Mutations in a minibinder against Lentilactobacillus glutamate–cysteine ligase

This site on Lentilactobacillus glutamate–cysteine ligase asks a binder to cover a broad stretch of aromatic and aliphatic side chains while also accommodating the charged groups and exposed backbone of neighbouring loops. Burying nonpolar surface is generally favorable, but polar groups that lose their water need new partners. The starting binder is a 76-residue protein with four helices, and each candidate is made by mutating the running best. All structures and binding effects here are computed, not measured, and may be mistaken.

Target sequence: MDVLQVAFLWDTFVKTKDGGQMKQAKEVSDFINSTVGLEVETQRINQNGELSHKAYPKGLLNERKHHFIKNDFLETQSELITPPTKTTLKGLKYLGVYHQALRSELAAKEYLWPYSMPPKLKADHSDIVIAQTDPKSYEYRQQVAKIRKIERTAETGVHVNIGFTKKAIRDLTAQDANVSIDELYLQAAVGFMRYRWLLTYLFGATPVAFNNYFSPDTEVPVGPVRSLRNSHFGFGNGFISSYQSIQQYVDGILKAVDDKQLIAQREYYGTVRLKRSDNVSDLLTKGIAYLELRIYDLDPFEPLGVS

Starting binder: SKELQYEILFIIVKIVMELRKNNPRHKKIIESGDSKEEFISKFKKGLKEDGIDPDDFSPEQYDEYYEFYIFILERR

Predicted complex (target, then binder):
Amino acid sequence: MDVLQVAFLWDTFVKTKDGGQMKQAKEVSDFINSTVGLEVETQRINQNGELSHKAYPKGLLNERKHHFIKNDFLETQSELITPPTKTTLKGLKYLGVYHQALRSELAAKEYLWPYSMPPKLKADHSDIVIAQTDPKSYEYRQQVAKIRKIERTAETGVHVNIGFTKKAIRDLTAQDANVSIDELYLQAAVGFMRYRWLLTYLFGATPVAFNNYFSPDTEVPVGPVRSLRNSHFGFGNGFISSYQSIQQYVDGILKAVDDKQLIAQREYYGTVRLKRSDNVSDLLTKGIAYLELRIYDLDPFEPLGVS
Amino acid sequence: SKELQYEILFIIVKIVMELRKNNPRHKKIIESGDSKEEFISKFKKGLKEDGIDPDDFSPEQYDEYYEFYIFILERR
Repeated sequence: MDVLQVAFLWDTFVKTKDGGQMKQAKEVSDFINSTVGLEVETQRINQNGELSHKAYPKGLLNERKHHFIKNDFLETQSELITPPTKTTLKGLKYLGVYHQALRSELAAKEYLWPYSMPPKLKADHSDIVIAQTDPKSYEYRQQVAKIRKIERTAETGVHVNIGFTKKAIRDLTAQDANVSIDELYLQAAVGFMRYRWLLTYLFGATPVAFNNYFSPDTEVPVGPVRSLRNSHFGFGNGFISSYQSIQQYVDGILKAVDDKQLIAQREYYGTVRLKRSDNVSDLLTKGIAYLELRIYDLDPFEPLGVS
Repeated sequence: SKELQYEILFIIVKIVMELRKNNPRHKKIIESGDSKEEFISKFKKGLKEDGIDPDDFSPEQYDEYYEFYIFILERR
């Protein structure tokens, strides 16, 4: 798809939003009162639907000058990272530009894999190659691969970073004068955790795994599921922190790292993460800046991998 | 409160709905017009297929899931 086709898809999205006059109640609770950041991961494949054997595109290796397209955990894996925007429409516009930049750097007969679960893998997983970006990241990723199953690092997903505007905070707290910004975010996170299974039922897009993802000894689903990565059969280390308070959330993660249940704070794969910085303790001193929602699959019916 | 929680969740769901326009399975589920009993039956079946024990949820929790599903339908 060329740049103009991406722009036309984006323009159609804008027209649908603008052409549909929303009732006043919808405008008060409309997501356009939020900041949204999208992080979309994808794999490079060859014409046979296998992970690409080609090196990460040289034209994208200048990532230190920008933060928008990164070589992720695997040599074949890219992460597209939008800036925060006030509408998903603007976020999707950035994402479209980044998709086109990534696609323009693909080798002949290379394509992007449209599913969250990796494509078919070799039985010995020799086709899964850890990215050799910088020595420190490479060493860390090698340590992760020794402790965790490497095929699980080949999963891709969509992270949605949501911050509320001051207007949305005022509108949402109008009914309860005791609700702080931090309490608003914490209540949102608790609500999202409570209803995650409904959201998976409604919006799951990863029904199956492909060859050699599951070890022979692993429990596998009988048939298709709503979202394999968000099911009992999916990726995870089993740790879920407390969302009763910011203190308990932070203490839970730090204890899990101390107990070696997590390799590092950044390995917390909770359905929702409370975010401020790379150090979870900053939540206590500086408060919650935004939520990171990690439940979303790549959707093969959407041109940008997000629906 | 429950109402505040629904408003927060709807902001999140609205974002997902804008991102999930073209998938026919999602559209079909949202537009199915299922009764409460049909919805809960299908949801329990889906949980079981996903390896989640439907008995881990109380009848009150299933009522809450249906109420939120209806809340989404009314505000989409």

(1) The first candidate combines L4K, L9F and L19A in helix 1. Binder Leu4 touches target Leu172, Leu9 meets target Gly191, Phe192 and Tyr195, and Leu19 lies against target Leu92, Val306 and Ser307. Where these mutations are made, predicted affinity falls steeply. Phe9 still finds nonpolar partners, but Lys4 and Ala19 make no lasting contact. Lost hydrophobic burial is a plausible cause, though no single mutation can be blamed.

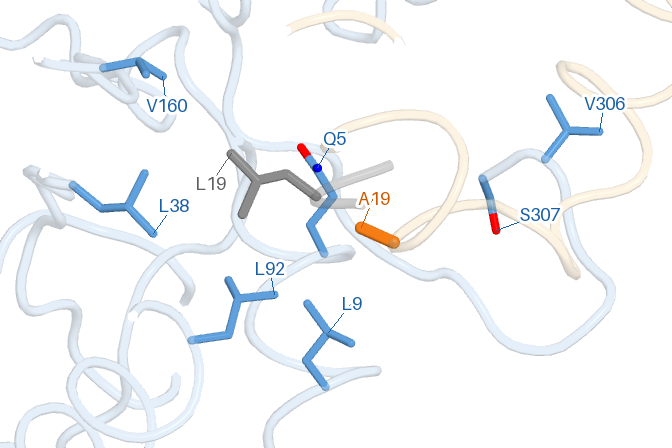
L19A near target Leu92, Val306 and Ser307, with the old side chain gray, the new one orange and target residues blue. Throughout, dashed lines are the polar contacts of just the one model drawn; the text follows the consensus of the predictions, so the two can differ.

(2) E18A, F43P and F57W come together. Binder Glu18 grazes target Phe31, Thr88 and Ser307; Phe43, in helix 3, rests on target Trp197, Leu198 and Tyr201; and loop residue Phe57 touches target Trp197. The prediction is a large regression from the running best. The binder cannot be placed reliably, so its new contacts are unknown. Proline may disrupt helix 3, but its effect is not isolated.

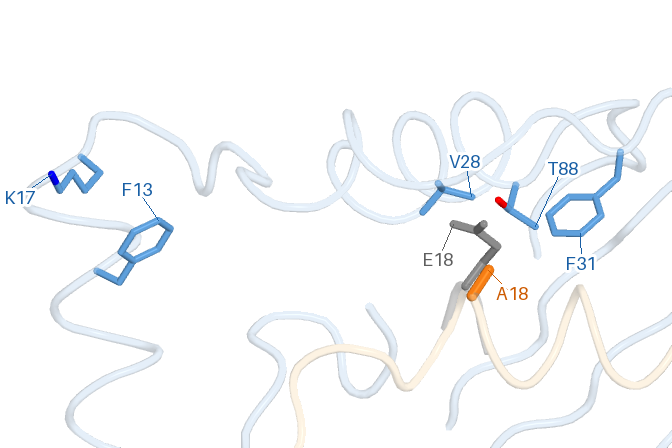
E18A with target Val28, Phe31 and Thr88.

(3) I15T, I29Y and E64L alter helices 1, 2 and 4. Binder Ile15 contacts target Phe31, Val36 and Ile162, Ile29 contacts target Tyr201, and Glu64 skims target Arg194 and Tyr195. When introduced together, these mutations severely impair predicted binding. The binder repositions, Thr15 and Leu64 make only faint contacts, and Tyr29 hydrogen-bonds to target Arg226. A smaller, polar residue at position 15 may suit its hydrophobic surroundings poorly, although all three mutations could contribute.

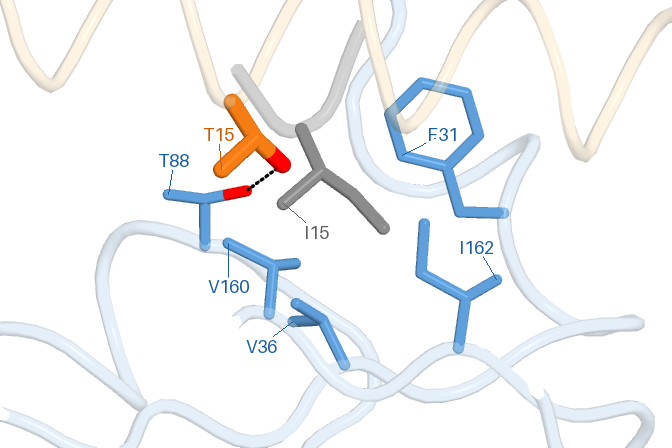
I15T with target Phe31, Val36 and Ile162.

(4) D50E lengthens an acidic side chain in helix 3. Binder Asp50 forms a salt bridge with target Arg226 and hydrogen-bonds to the backbones of target Arg226 and His232. For this variant, the predicted strength of binding shrinks sharply. Glu50 keeps the backbone bonds and adds one to target Ser227, but the salt bridge disappears. The extra methylene probably misplaces the carboxylate.

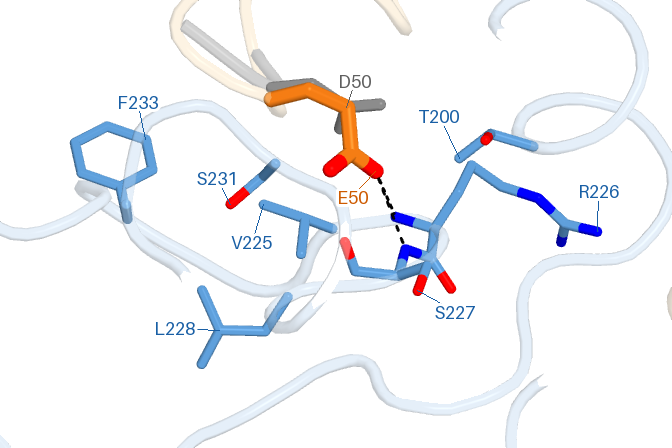
D50E with target Val225, Arg226, Ser227 and Ser231.

(5) D50Q puts a neutral amide in place of the same aspartate, the partner of target Arg226. By the model's reckoning, this variant is a weaker binder than the running best. Gln50 bonds to the backbones of target Arg226 and Ser227 but loses both the salt bridge and the His232 bond. Both replacements point to the value of the ion pair, though the contacts do not explain why glutamate fares worse.

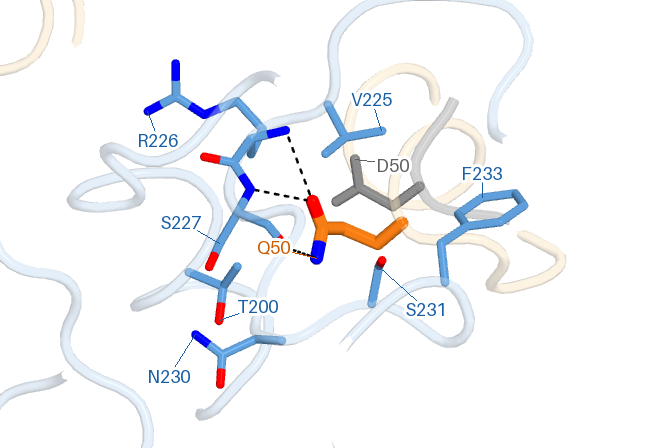
D50Q with target Arg226, Ser227 and Ser231.

(6) E7R in helix 1 accompanies H26T and I29L in helix 2. Binder Glu7 brushes target Leu172, His26 touches target Leu202 and Phe203 and bonds to the Phe203 and Gly204 backbone, and Ile29 meets target Tyr201. The computed outcome is a more stable complex, and all three mutations are carried forward. Arg7 remains peripheral, Thr26 bonds to the target Leu202 backbone while touching Phe203, and Leu29 spans target Tyr201 and Leu202. Helix 2 may sit better, but the credit cannot be divided.

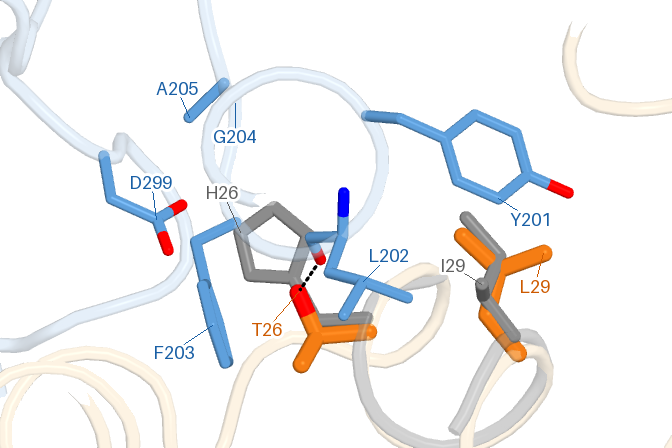
H26T and I29L with target Tyr201, Leu202, Phe203 and Gly204.

(7) N23Y changes the loop after helix 1, where binder Asn23 hydrogen-bonds to target Asp299 and, through its backbone, to Glu302. Where this mutation is made, predicted affinity drops heavily. Tyr23 holds no persistent contact with the target. The ring seems unable to replace a compact amide that donates a hydrogen bond to the acidic loop.

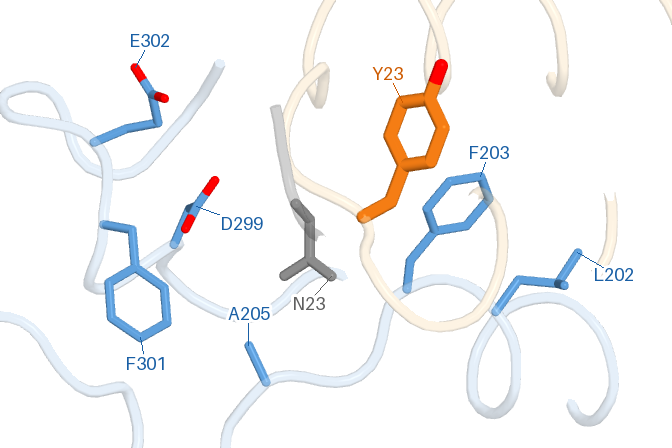
N23Y with target Asp299, Phe301 and Glu302.

(8) R20Y falls at the end of helix 1. Binder Arg20 forms a salt bridge with target Asp299, touches Phe203 and bonds to the target backbone at Phe203, Asp297 and Val306. The prediction is an improvement on the running best, and the mutation is retained. Tyr20 nestles among target Phe203, Tyr296, Asp299 and Val306 and keeps a bond to the Asp297 backbone. Aromatic packing with a polar tip apparently outweighs the lost salt bridge.

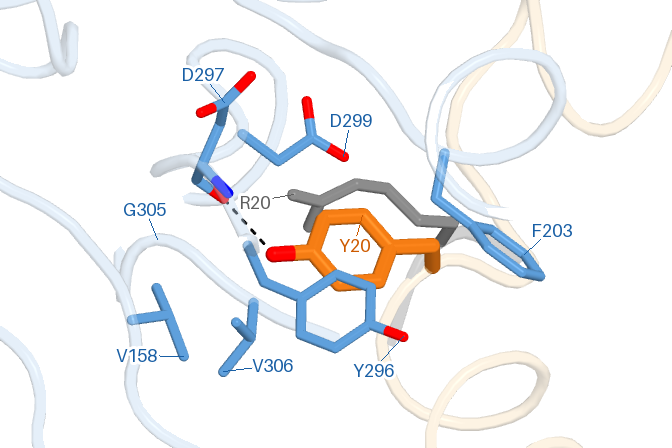
R20Y with target Phe203, Tyr296, Asp297, Asp299 and Val306.

(9) D50Q is now made in the Tyr20 binder, whose Asp50 still pairs with target Arg226. When introduced here, the mutation impairs predicted binding. Gln50 retains the bond to target His232 this time and touches Val225 and Ser231, but has no salt bridge. That missing ion pair is common to all the replacements at this position, making it the likeliest cause.

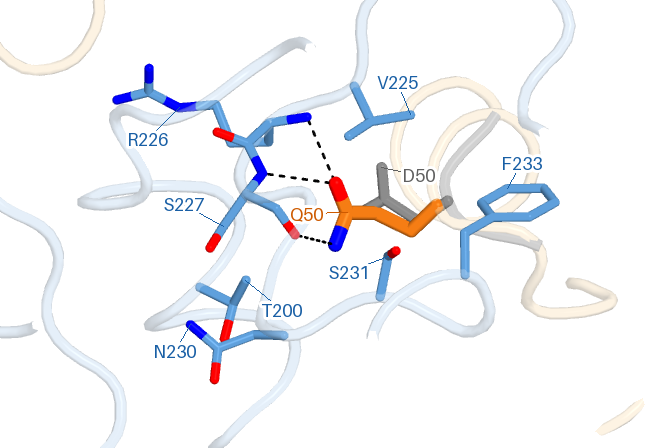
D50Q with target Val225, Arg226 and Ser231.

(10) V16W, Y20H and E49V are combined. Binder Val16 and Tyr20 both contact target Phe203 and Tyr296, while Glu49 in helix 3 forms a salt bridge with target Arg226. For this variant, the computed strength of binding shrinks greatly. Trp16 reaches more hydrophobic residues, His20 exchanges the bond to target Asp297 for bonds to Phe203 and Tyr296, and Val49 loses the salt bridge. Binder Ile11 and Ile12 also lose contacts, so tryptophan may crowd helix 1, but the effects are inseparable.

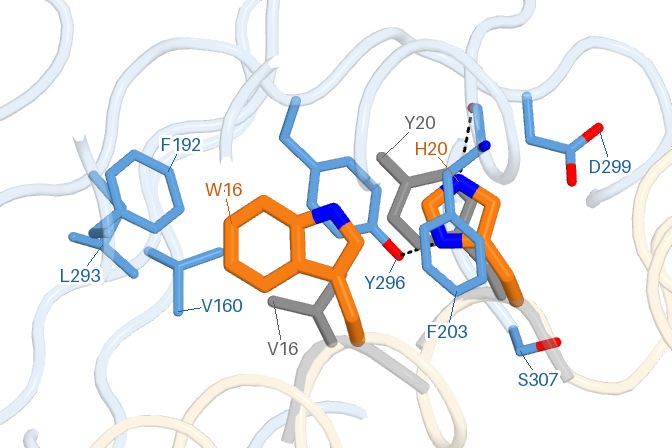
V16W and Y20H with target Phe192, Phe203, Leu293 and Tyr296.

(11) L29I restores the starting residue in helix 2, where binder Leu29 lies against target Tyr201 and Leu202. By the model's reckoning, this variant is about as good a binder as the running best, which keeps leucine. Ile29 touches the same target residues. Either isomer appears to fit, suggesting that the gain in candidate 6 owes little to I29L.

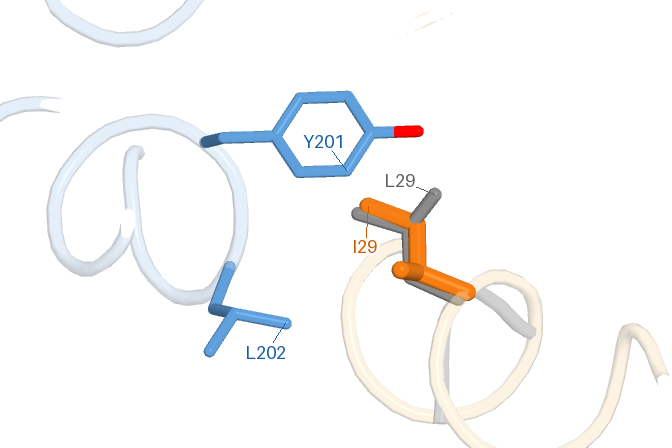
L29I with target Tyr201 and Leu202.

(12) L29F offers target Tyr201 and Leu202 an aromatic ring in place of that leucine. The predicted outcome is a less stable complex. Phe29 keeps both partners, but binder Arg25 loses its bonds to the backbones of target Tyr201 and Gly204. The bulkier side chain may nudge helix 2 out of position.

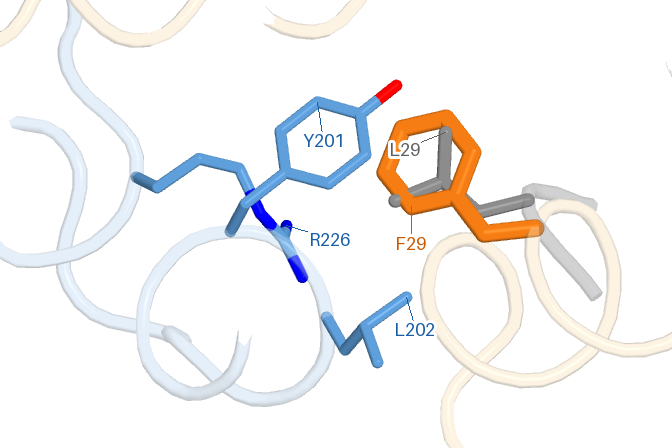
L29F with target Tyr201, Leu202 and Arg226.

(13) N23W replaces the binder's loop asparagine, which touches and hydrogen-bonds to target Asp299. Where this mutation is made, modelled affinity falls a long way. Trp23 lies against target Phe203 and Ala205 instead, and binder Tyr20 loses its bond to target Asp297. As with tyrosine, a large ring seems a poor substitute for the small polar link to Asp299.

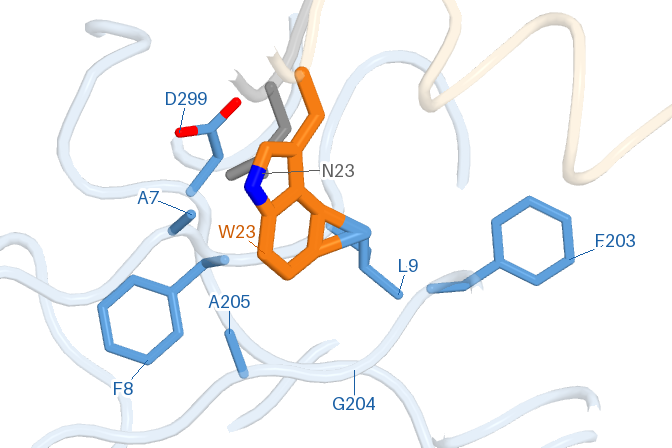
N23W with target Phe203, Ala205 and Asp299.

(14) Y6R lies early in helix 1, where binder Tyr6 touches and hydrogen-bonds to target Tyr195. The prediction is essentially no change from the running best, and the mutation is not kept. Arg6 has no regular partner, while binder Gln5 gains contact with target Gln187 and Val190. The tyrosine interaction may be dispensable, or its loss may be offset nearby.

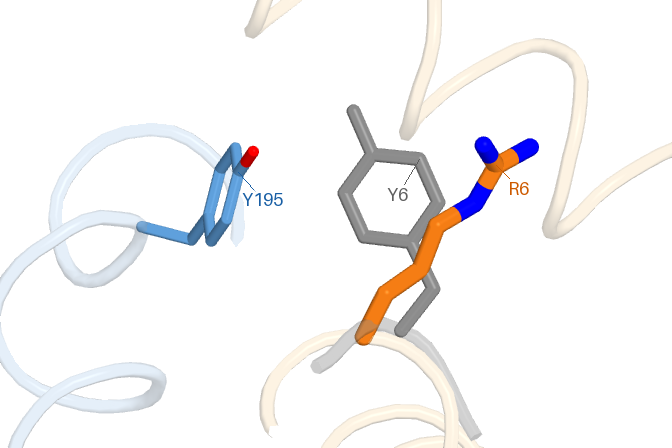
Y6R with target Tyr195.

(15) Y69L alters helix 4, where binder Tyr69 covers target Leu198 and Leu202. When introduced into this binder, the mutation impairs predicted binding. Leu69 reaches only Leu202, and the salt bridge between binder Asp50 and target Arg226 also disappears. The shorter side chain probably covers this hydrophobic patch less well.

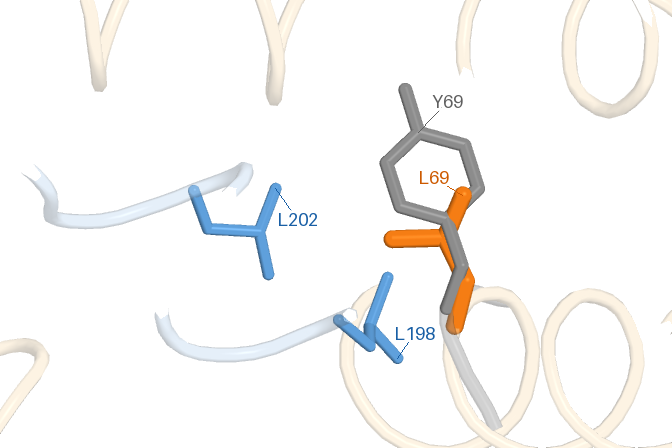
Y69L with target Leu198 and Leu202.

(16) L19K changes a helix 1 leucine that sits among target Leu38, Thr88, Val160 and Val306 and pairs backbone to backbone with Ser307. For this variant, the expected strength of binding shrinks drastically. The binder settles in a different position, with Lys19 retaining only target Val306 and Ser307. The cost of burying a charge in a largely nonpolar pocket is the likely reason, and the result is consistent with the loss in candidate 1, which also removes this leucine.

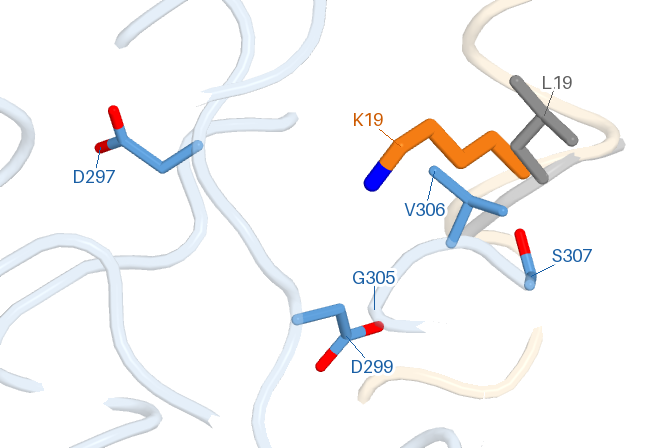
L19K with target Gly305, Val306 and Ser307, showing the old binder laid onto the new pose.

The best design overall is candidate 8, carrying E7R, R20Y, H26T and I29L. It is predicted to bind far better than the starting binder, and its interface is modelled with confidence.

Final binder: SKELQYRILFIIVKIVMELYKNNPRTKKLIESGDSKEEFISKFKKGLKEDGIDPDDFSPEQYDEYYEFYIFILERR

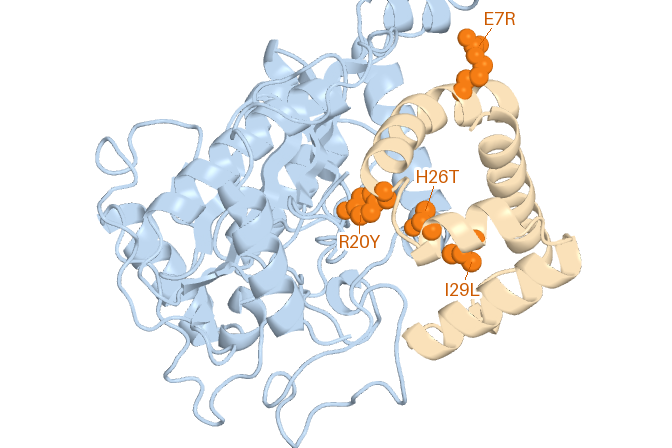
The whole final complex, with the target pale blue, the binder pale orange and side chains that differ from the start as orange spheres.

The predictions favor a hydrophobic face on binder helix 1, with Leu19 in the pocket by target Leu38 and Val160, and Tyr20 joining aromatic contact with target Phe203 and Tyr296 to a backbone hydrogen bond. Binder Ile8, Leu9, Ile11, Ile12, Ile15 and Val16 complete this face, though none is tested alone. Against target Trp197, Leu198, Tyr201 and Leu202, the modelled interface uses binder Phe39, Phe43 and Phe57, and the predictions prefer tyrosine to leucine at position 69 and leucine or isoleucine to phenylalanine at 29. At the charged loops they favor short polar side chains, namely binder Asn23 for target Asp299 and binder Asp50 for target Arg226. Binder position 6 tolerates arginine, while Arg7 and Thr26 are supported only as part of a combination. The predictions argue against a positive charge at binder position 19, large rings at 23, and longer side chains at 50, even one that keeps the negative charge.